Mutational analysis of a minibinder against a Lachnospiraceae immunoglobulin

Target, an immunoglobulin from Lachnospiraceae: MRSAVERETIILYNQSEGEASVYSFDPKMIRKLEKLASKYPDEIRLEKEHGDGAYTYTVPKDCVLIREPYSKERREAARQRAIQNCSKPPVRGAKAE

Starting minibinder: GPPGVNITVTQDKNGRVTATVNVTVPEKDAAAVQKGVDDFEAAVKAQKKKATVNAAADLKDAMYKAGFSEKDRLKLRDANHRILALQ

This is the structural model for those sequences.
Amino acid sequence: MRSAVERETIILYNQSEGEASVYSFDPKMIRKLEKLASKYPDEIRLEKEHGDGAYTYTVPKDCVLIREPYSKERREAARQRAIQNCSKPPVRGAKAE
Amino acid sequence: GPPGVNITVTQDKNGRVTATVNVTVPEKDAAAVQKGVDDFEAAVKAQKKKATVNAAADLKDAMYKAGFSEKDRLKLRDANHRILALQ
Repeated sequence: MRSAVERETIILYNQSEGEASVYSFDPKMIRKLEKLASKYPDEIRLEKEHGDGAYTYTVPKDCVLIREPYSKERREAARQRAIQNCSKPPVRGAKAE
Repeated sequence: GPPGVNITVTQDKNGRVTATVNVTVPEKDAAAVQKGVDDFEAAVKAQKKKATVNAAADLKDAMYKAGFSEKDRLKLRDANHRILALQ
């Protein structure tokens, strides 16, 4: 199995062309791209399957964004939620009953 | 012997980048690995960054299947990054 450092994501675009190339091993990104390609086949499309979970997609350049990092407070709230869920017995099913 | 790779990235006086990939690989894997090498070298020579990324991905897959070590596969990743930066 390839190591985590080998499983990279590379996004390429330039100032002239309107499309970006997205090469990735990231399963979350690939699942999102697959859904987007199904929904917007004229704009987002699979270009190549490279094997071992690597894919290249083409997307509109405007779809490539860096969002703001979560605030310190929001990250701490998420951390506390994860800790709380981890320390509880698996009563999630009992609650859903 | 075990599989091995040496990658040389050169830039000429006009700024044109080339890559030379020399591999040692068992006969059973030679065709797939050499095809990946040839495609990668051709993409670099053509100065096509998207094609270079795709060809590097295919070569990395062929090298993995042929039993190249992580260290050797990372040589290709590092060469690819350097080539993209130089072009």

All structures and effects on binding described here are computed predictions, not measurements.

1. The first variant combines Y64E in the binder's second helix with L74F in its third. The starting design, which serves as the template, cannot be placed reliably on the target, so neither original residue has assignable contacts. Predicted affinity falls. The variant's placement is equally uncertain, leaving no structural explanation.

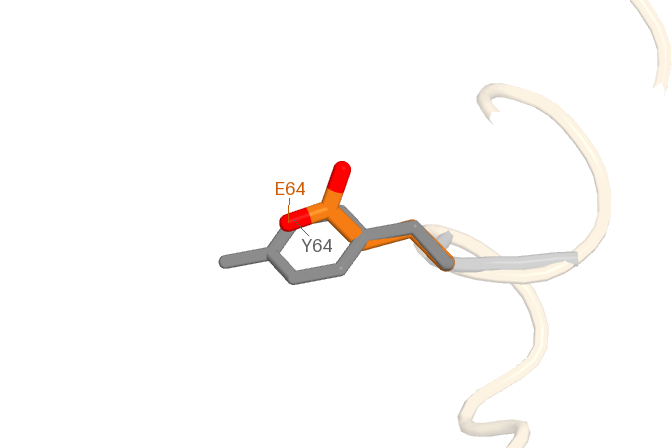
Y64E, with the old binder overlaid on the new pose and the old side chain gray, the new one orange and target residues blue in close-ups, though none lies near enough here. Each close-up shows one of several predicted models, with close polar atoms joined by dashes; the text follows the consensus of the predictions, so the two can differ.

2. E70H and R73T replace two charged residues of the third helix, neither with known partners. The pair is disfavored by the calculation. The binding mode remains unresolved, and the cause cannot be traced.

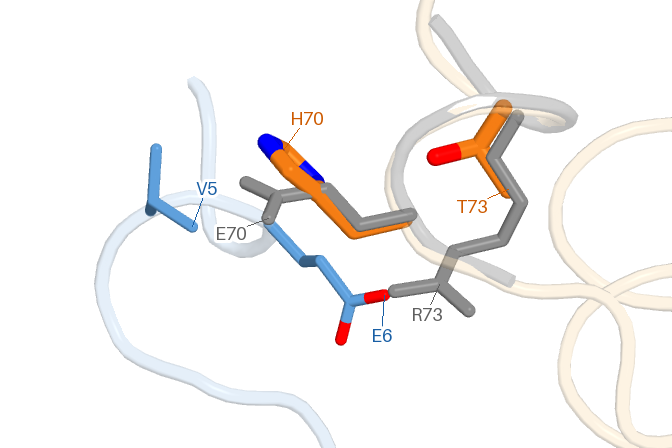
E70H and R73T near target Val5 and Glu6, with the old binder overlaid on the new pose.

3. V53L lengthens a hydrophobic side chain in the second helix, where Val53 has no defined contacts. Predicted affinity rises sharply, and this variant becomes the template. The binder now docks convincingly, with Leu53 resting against Ile10, Leu12 and Tyr23 on the target's strands. Leucine probably reaches this hydrophobic patch better than valine, and it also suits a helix better.

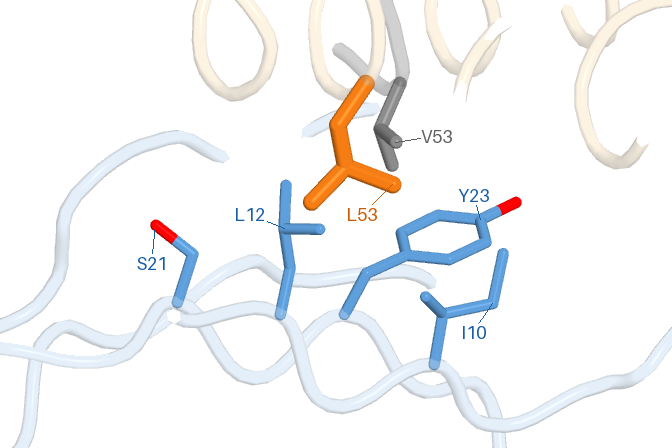
V53L with target Ile10, Leu12, Ser21 and Tyr23.

4. N54D alters the adjacent asparagine, which hydrogen-bonds to target Glu47, His50 and Thr56 and lies against Lys48 and His50. The mutation is predicted to be strongly deleterious. The complex loses its defined arrangement. Aspartate keeps the shape of asparagine but cannot donate hydrogen bonds from its side chain, and its charge would be expected to repel target Glu47.

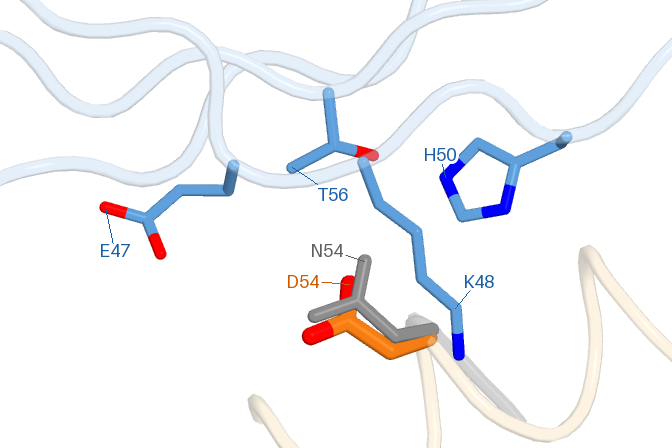
N54D with target Glu47, Lys48, His50 and Thr56.

5. K49Q removes a positive charge from the second helix, where Lys49 leans on target Leu12. The variant comes out far ahead in the prediction and is adopted as the template. Gln49 preserves the Leu12 contact and adds a hydrogen bond to target Asn14. A neutral amide seems well matched to this boundary between hydrophobic and polar surface.

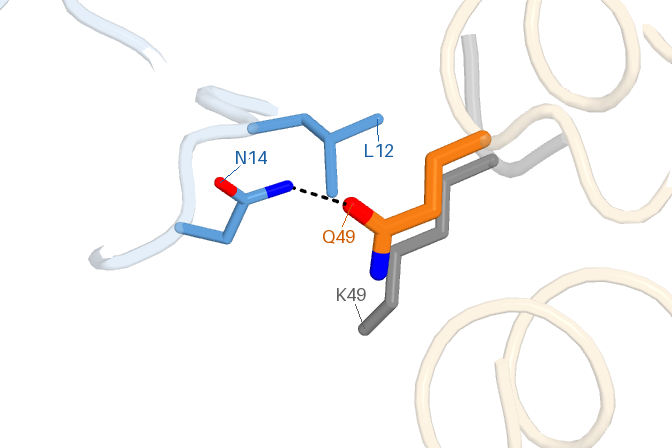
K49Q with target Leu12 and Asn14.

6. N54S is paired with E70N. Asn54 sits among target Glu47, Lys48, His50 and Thr56, while Glu70 hydrogen-bonds to target Ser3 and lies near the like-charged Glu6. Together the mutations are predicted to diminish binding. Asn70 retains the bond to Ser3, but Ser54 loses the asparagine's hydrogen bonds and only grazes Lys48 and His50. Serine may be too short, although the two effects are not separated.

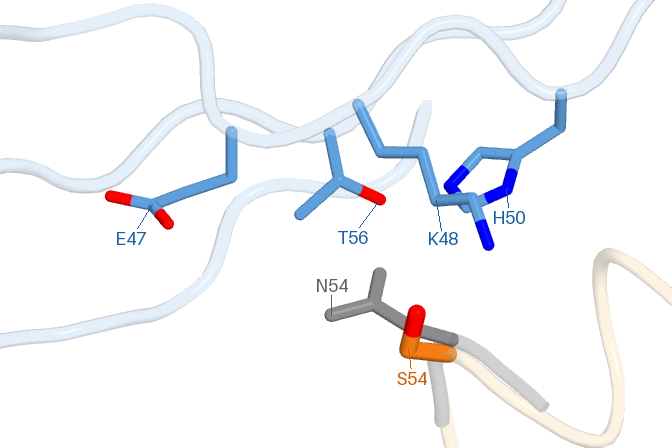
N54S with target Glu47, Lys48, His50 and Thr56.

7. R73L and L84S both lie in the third helix. Arg73 forms a salt bridge with target Glu6, and Leu84 makes marginal contact with target Leu12. Predicted affinity falls steeply. No dependable binding mode remains. Loss of the salt bridge is a plausible cause, but serine at position 84 could also weaken the binder's helix.

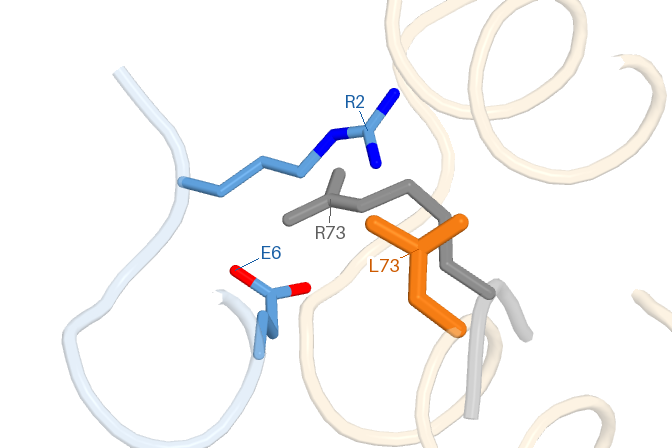
R73L with target Arg2 and Glu6.

8. D58Y places an aromatic ring in the second helix, where Asp58 forms a salt bridge with target Lys48 and a hydrogen bond with target His50. The calculation strongly disfavors it. Tyr58 finds no stable partner, and binder Asn54 loses its hydrogen bonds to Glu47 and His50 and its contact with Lys48. The aspartate appears to steady its neighbor as well as supplying a complementary charge.

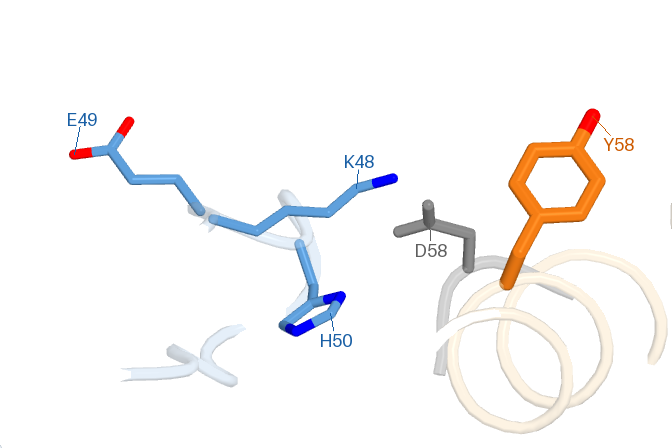
D58Y with target Lys48, Glu49 and His50.

9. A57Q enlarges a second-helix alanine that nestles against target Tyr23 and His50. The variant comes out far behind in the prediction. It can no longer be positioned with confidence, which suggests that the space beside these rings fits a methyl group but not a long polar side chain.

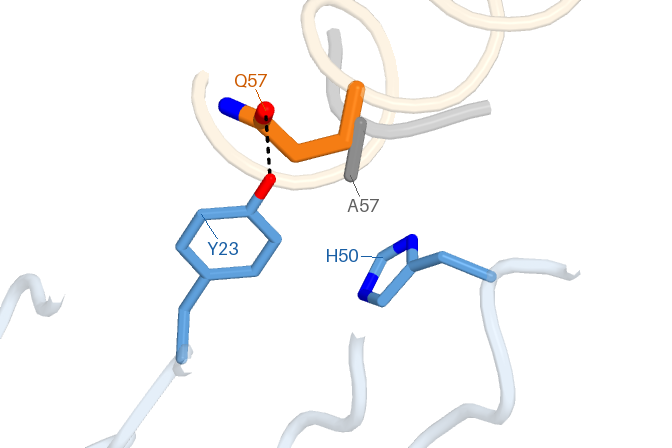
A57Q with target Tyr23 and His50.

10. D58G removes the side chain that engages target Lys48 and His50. Predicted affinity drops markedly. Gly58 makes no lasting target contact, and binder Asn54 again loses its hydrogen bond to His50. Glycine may destabilize the helix, but the feature shared with Tyr58 is the missing carboxylate.

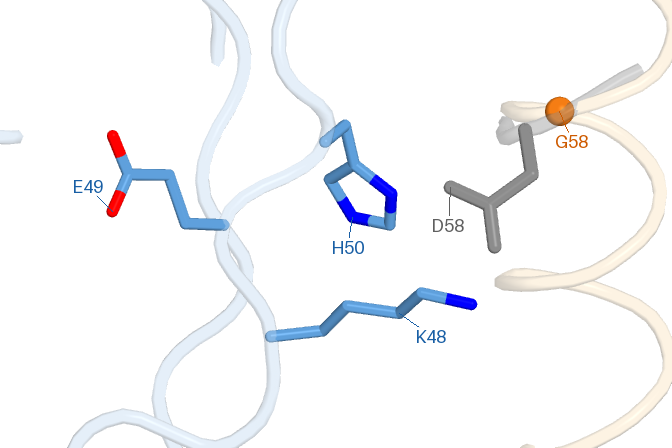
D58G with target Lys48, Glu49 and His50.

11. N54D is now made on the template containing Gln49, in which Asn54 still hydrogen-bonds to target Glu47, His50 and Thr56. The mutation is predicted to be deleterious, though less severely than before. The binder stays docked, perhaps helped by Gln49, but Asp54 only brushes His50 and Thr56. The lost bonds again point to a need for the amide.

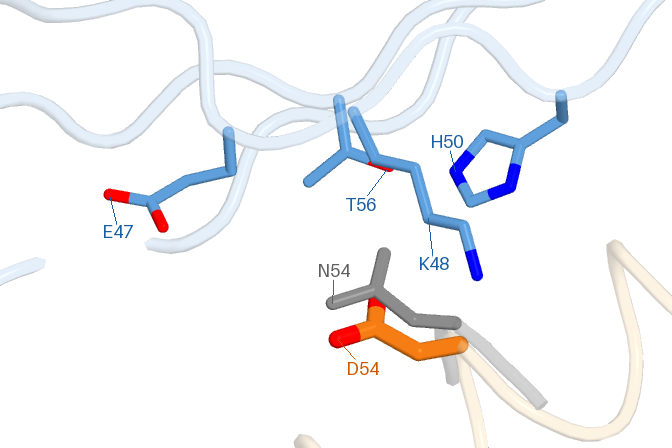
N54D with target Glu47, Lys48, His50 and Thr56.

12. H81D introduces an acid into the third helix, where His81 hydrogen-bonds to target Glu8. The change is predicted to be essentially neutral, and the template is retained. Asp81 gives up that bond and makes only glancing contact with target Ile10, so the bond probably contributes little.

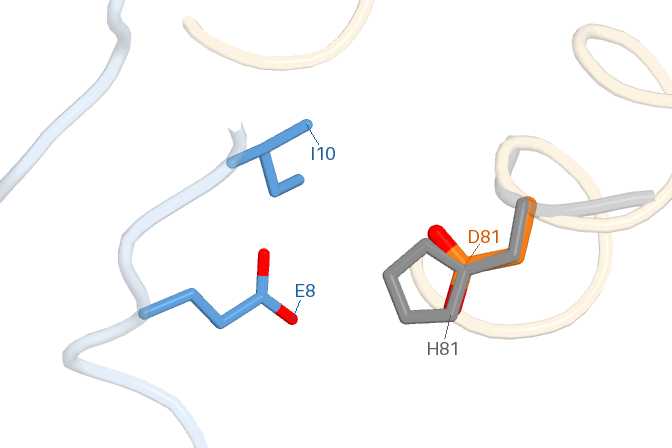
H81D with target Glu8 and Ile10.

13. Q49R restores a positive charge in place of the glutamine that contacts target Leu12 and hydrogen-bonds to Asn14. This variant comes out behind in the prediction. Arg49 lies against Asn14 and forms a salt bridge with target Glu17, but both the Leu12 contact and the hydrogen bond disappear. The new ion pair apparently does not compensate, and glutamine ranks above both basic residues examined here.

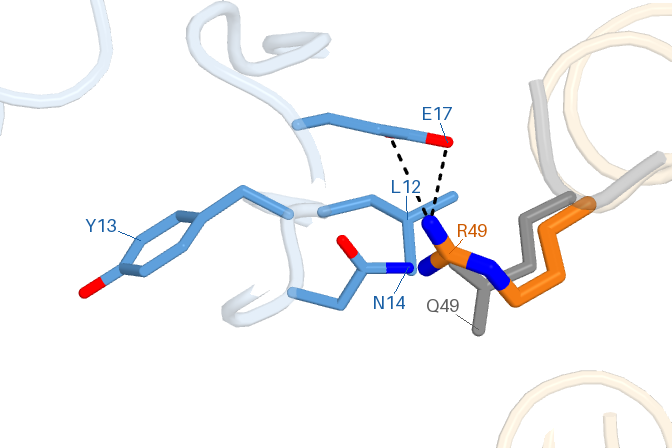
Q49R with target Leu12, Tyr13, Asn14 and Glu17.

14. D58E and D61S change two aspartates of the second helix. Asp58 engages target Lys48 and His50, and Asp61 forms a salt bridge with target Arg2. The combination is predicted to diminish binding. Glu58 keeps the His50 hydrogen bond and touches Lys48 without a salt bridge, while Ser61 bonds to the His50 backbone and contacts target Asp52. Binder Asn54 loses its hold on Lys48 and His50, and binder Arg73 now lies near the like-charged Arg2. Either the extra length of glutamate or the lost partner for Arg2 could be responsible.

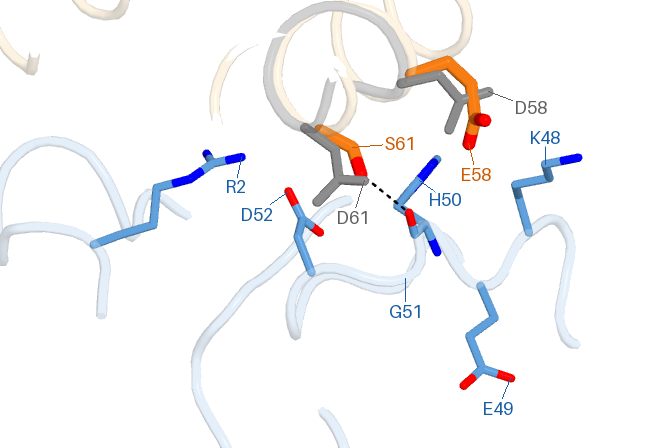
D58E and D61S with target Arg2, Lys48, His50 and Asp52.

15. K50E reverses the charge of a second-helix lysine that loosely contacts target Leu12, Glu17, Glu19, Ser21 and Glu47. Predicted affinity falls. Glu50 sits near target Glu47, and binder Asn54 loses its hydrogen bond to that residue. Repulsion from this acidic surface is the likely reason, even though the lysine's own contacts are light.

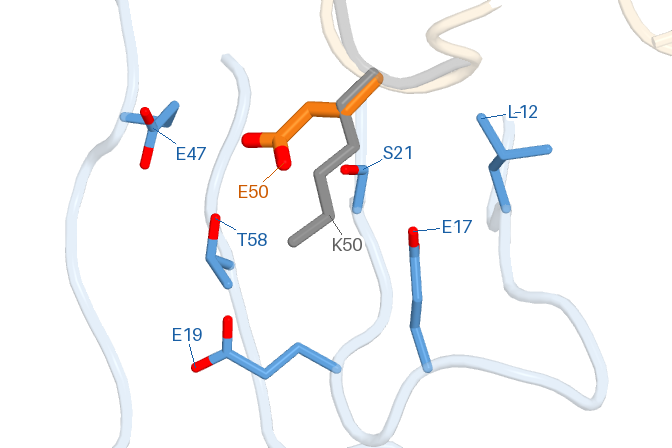
K50E with target Leu12, Glu17, Glu19, Ser21 and Glu47.

16. D58A substitutes a small, helix-favoring residue for the aspartate that bridges target Lys48 and His50. It is strongly disfavored by the calculation. Ala58 has no persistent target contact, and binder Asn54 loses its hydrogen bonds to His50 and Thr56. Because tyrosine, glycine and alanine behave alike, loss of the carboxylate explains the results better than bulk or helix stability.

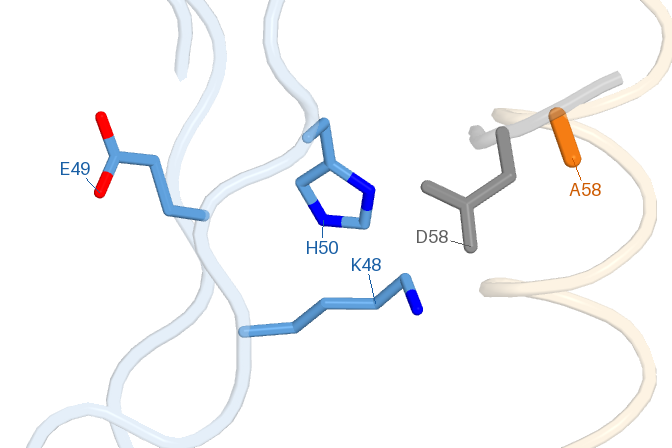
D58A with target Lys48, Glu49 and His50.

17. N54R is combined with Y64Q. Asn54 hydrogen-bonds to target Glu47, His50 and Thr56, while Tyr64 lies against target Met1 and Arg2 and bonds to the Met1 backbone. A large fall in predicted affinity follows. The binder's placement becomes uncertain. Arginine may be too large for the asparagine's site, and glutamine lacks the ring that meets the target's N-terminus, but their contributions cannot be distinguished.

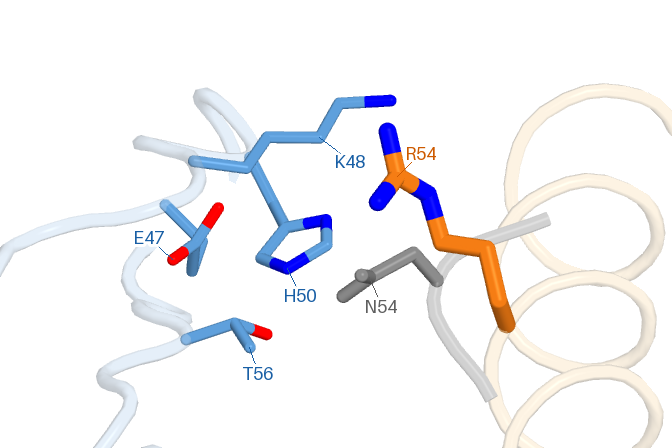
N54R with target Glu47, Lys48, His50 and Thr56.

18. K60D and D61Q alter neighbors in the second helix. Lys60 forms a salt bridge with target Glu8, and Asp61 forms one with target Arg2. The pair is predicted to boost binding and becomes the template. Asp60 takes over the salt bridge to Arg2, although it lies near target Glu6. Gln61 hydrogen-bonds to Arg2 and target Asp52 and fits against Gly51 and Asp52. Elsewhere, binder Glu70 replaces Arg73 in close packing with Glu6, Arg73 approaches Arg2, and Asn54 loses its hydrogen bond to His50. The gain may come from keeping an acid on Arg2 while an amide engages the Asp52 loop, but neither mutation is tested alone.

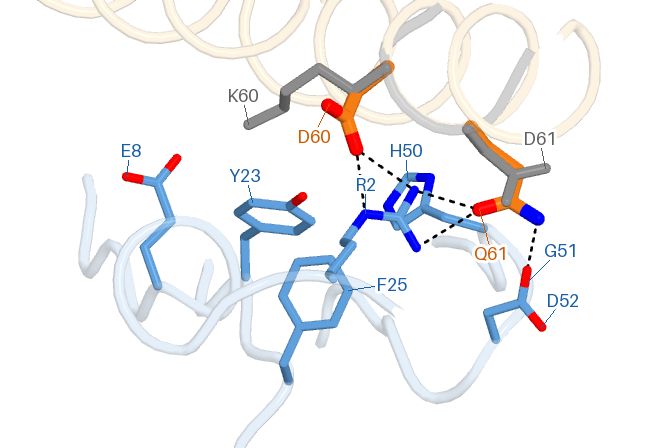
K60D and D61Q with target Arg2, Glu8, His50, Gly51 and Asp52.

The best design carries K49Q, V53L, K60D and D61Q. It comes out far ahead of the starting design in the prediction, and its interface is modelled with confidence.

Final minibinder: GPPGVNITVTQDKNGRVTATVNVTVPEKDAAAVQKGVDDFEAAVKAQKQKATLNAAADLDQAMYKAGFSEKDRLKLRDANHRILALQ

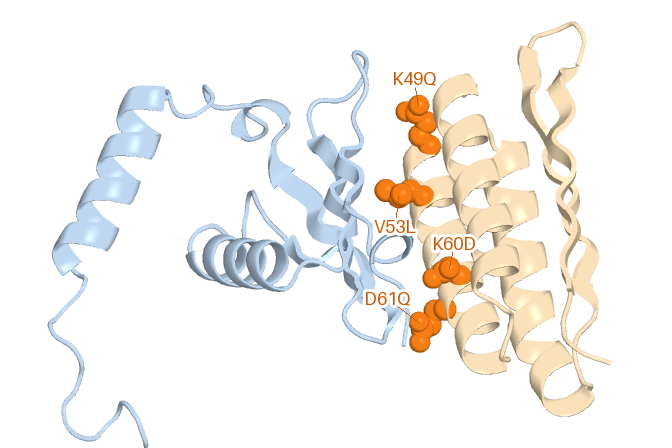
The final complex, with the target pale blue, the binder pale orange and side chains that differ from the start shown as orange spheres.

Against this target, the predictions favor an interface built on the binder's second helix. Leucine at position 53 covers the target's Ile10, Leu12 and Tyr23 patch, and a small alanine at 57 fits beside Tyr23 and His50. Asparagine at 54 bonds to target Glu47 and Thr56, supported by aspartate at 58, which engages Lys48 and His50. Glutamine is preferred at 49 for target Leu12 and Asn14, and lysine at 50 complements the acidic surface around Glu17. Aspartate at 60 with glutamine at 61 is favored as a pair for target Arg2 and Asp52.

Binder Tyr64, Glu70, Arg73, Leu74 and Arg77 meet the target's N-terminal segment, with the arginines pairing with Glu6 and Glu8, although none is examined alone. Position 81 tolerates aspartate. The predictions argue against acids at 50 or 54 near target Glu47, a long side chain at 57, a basic residue at 49 and, consistently, removal of the carboxylate at 58.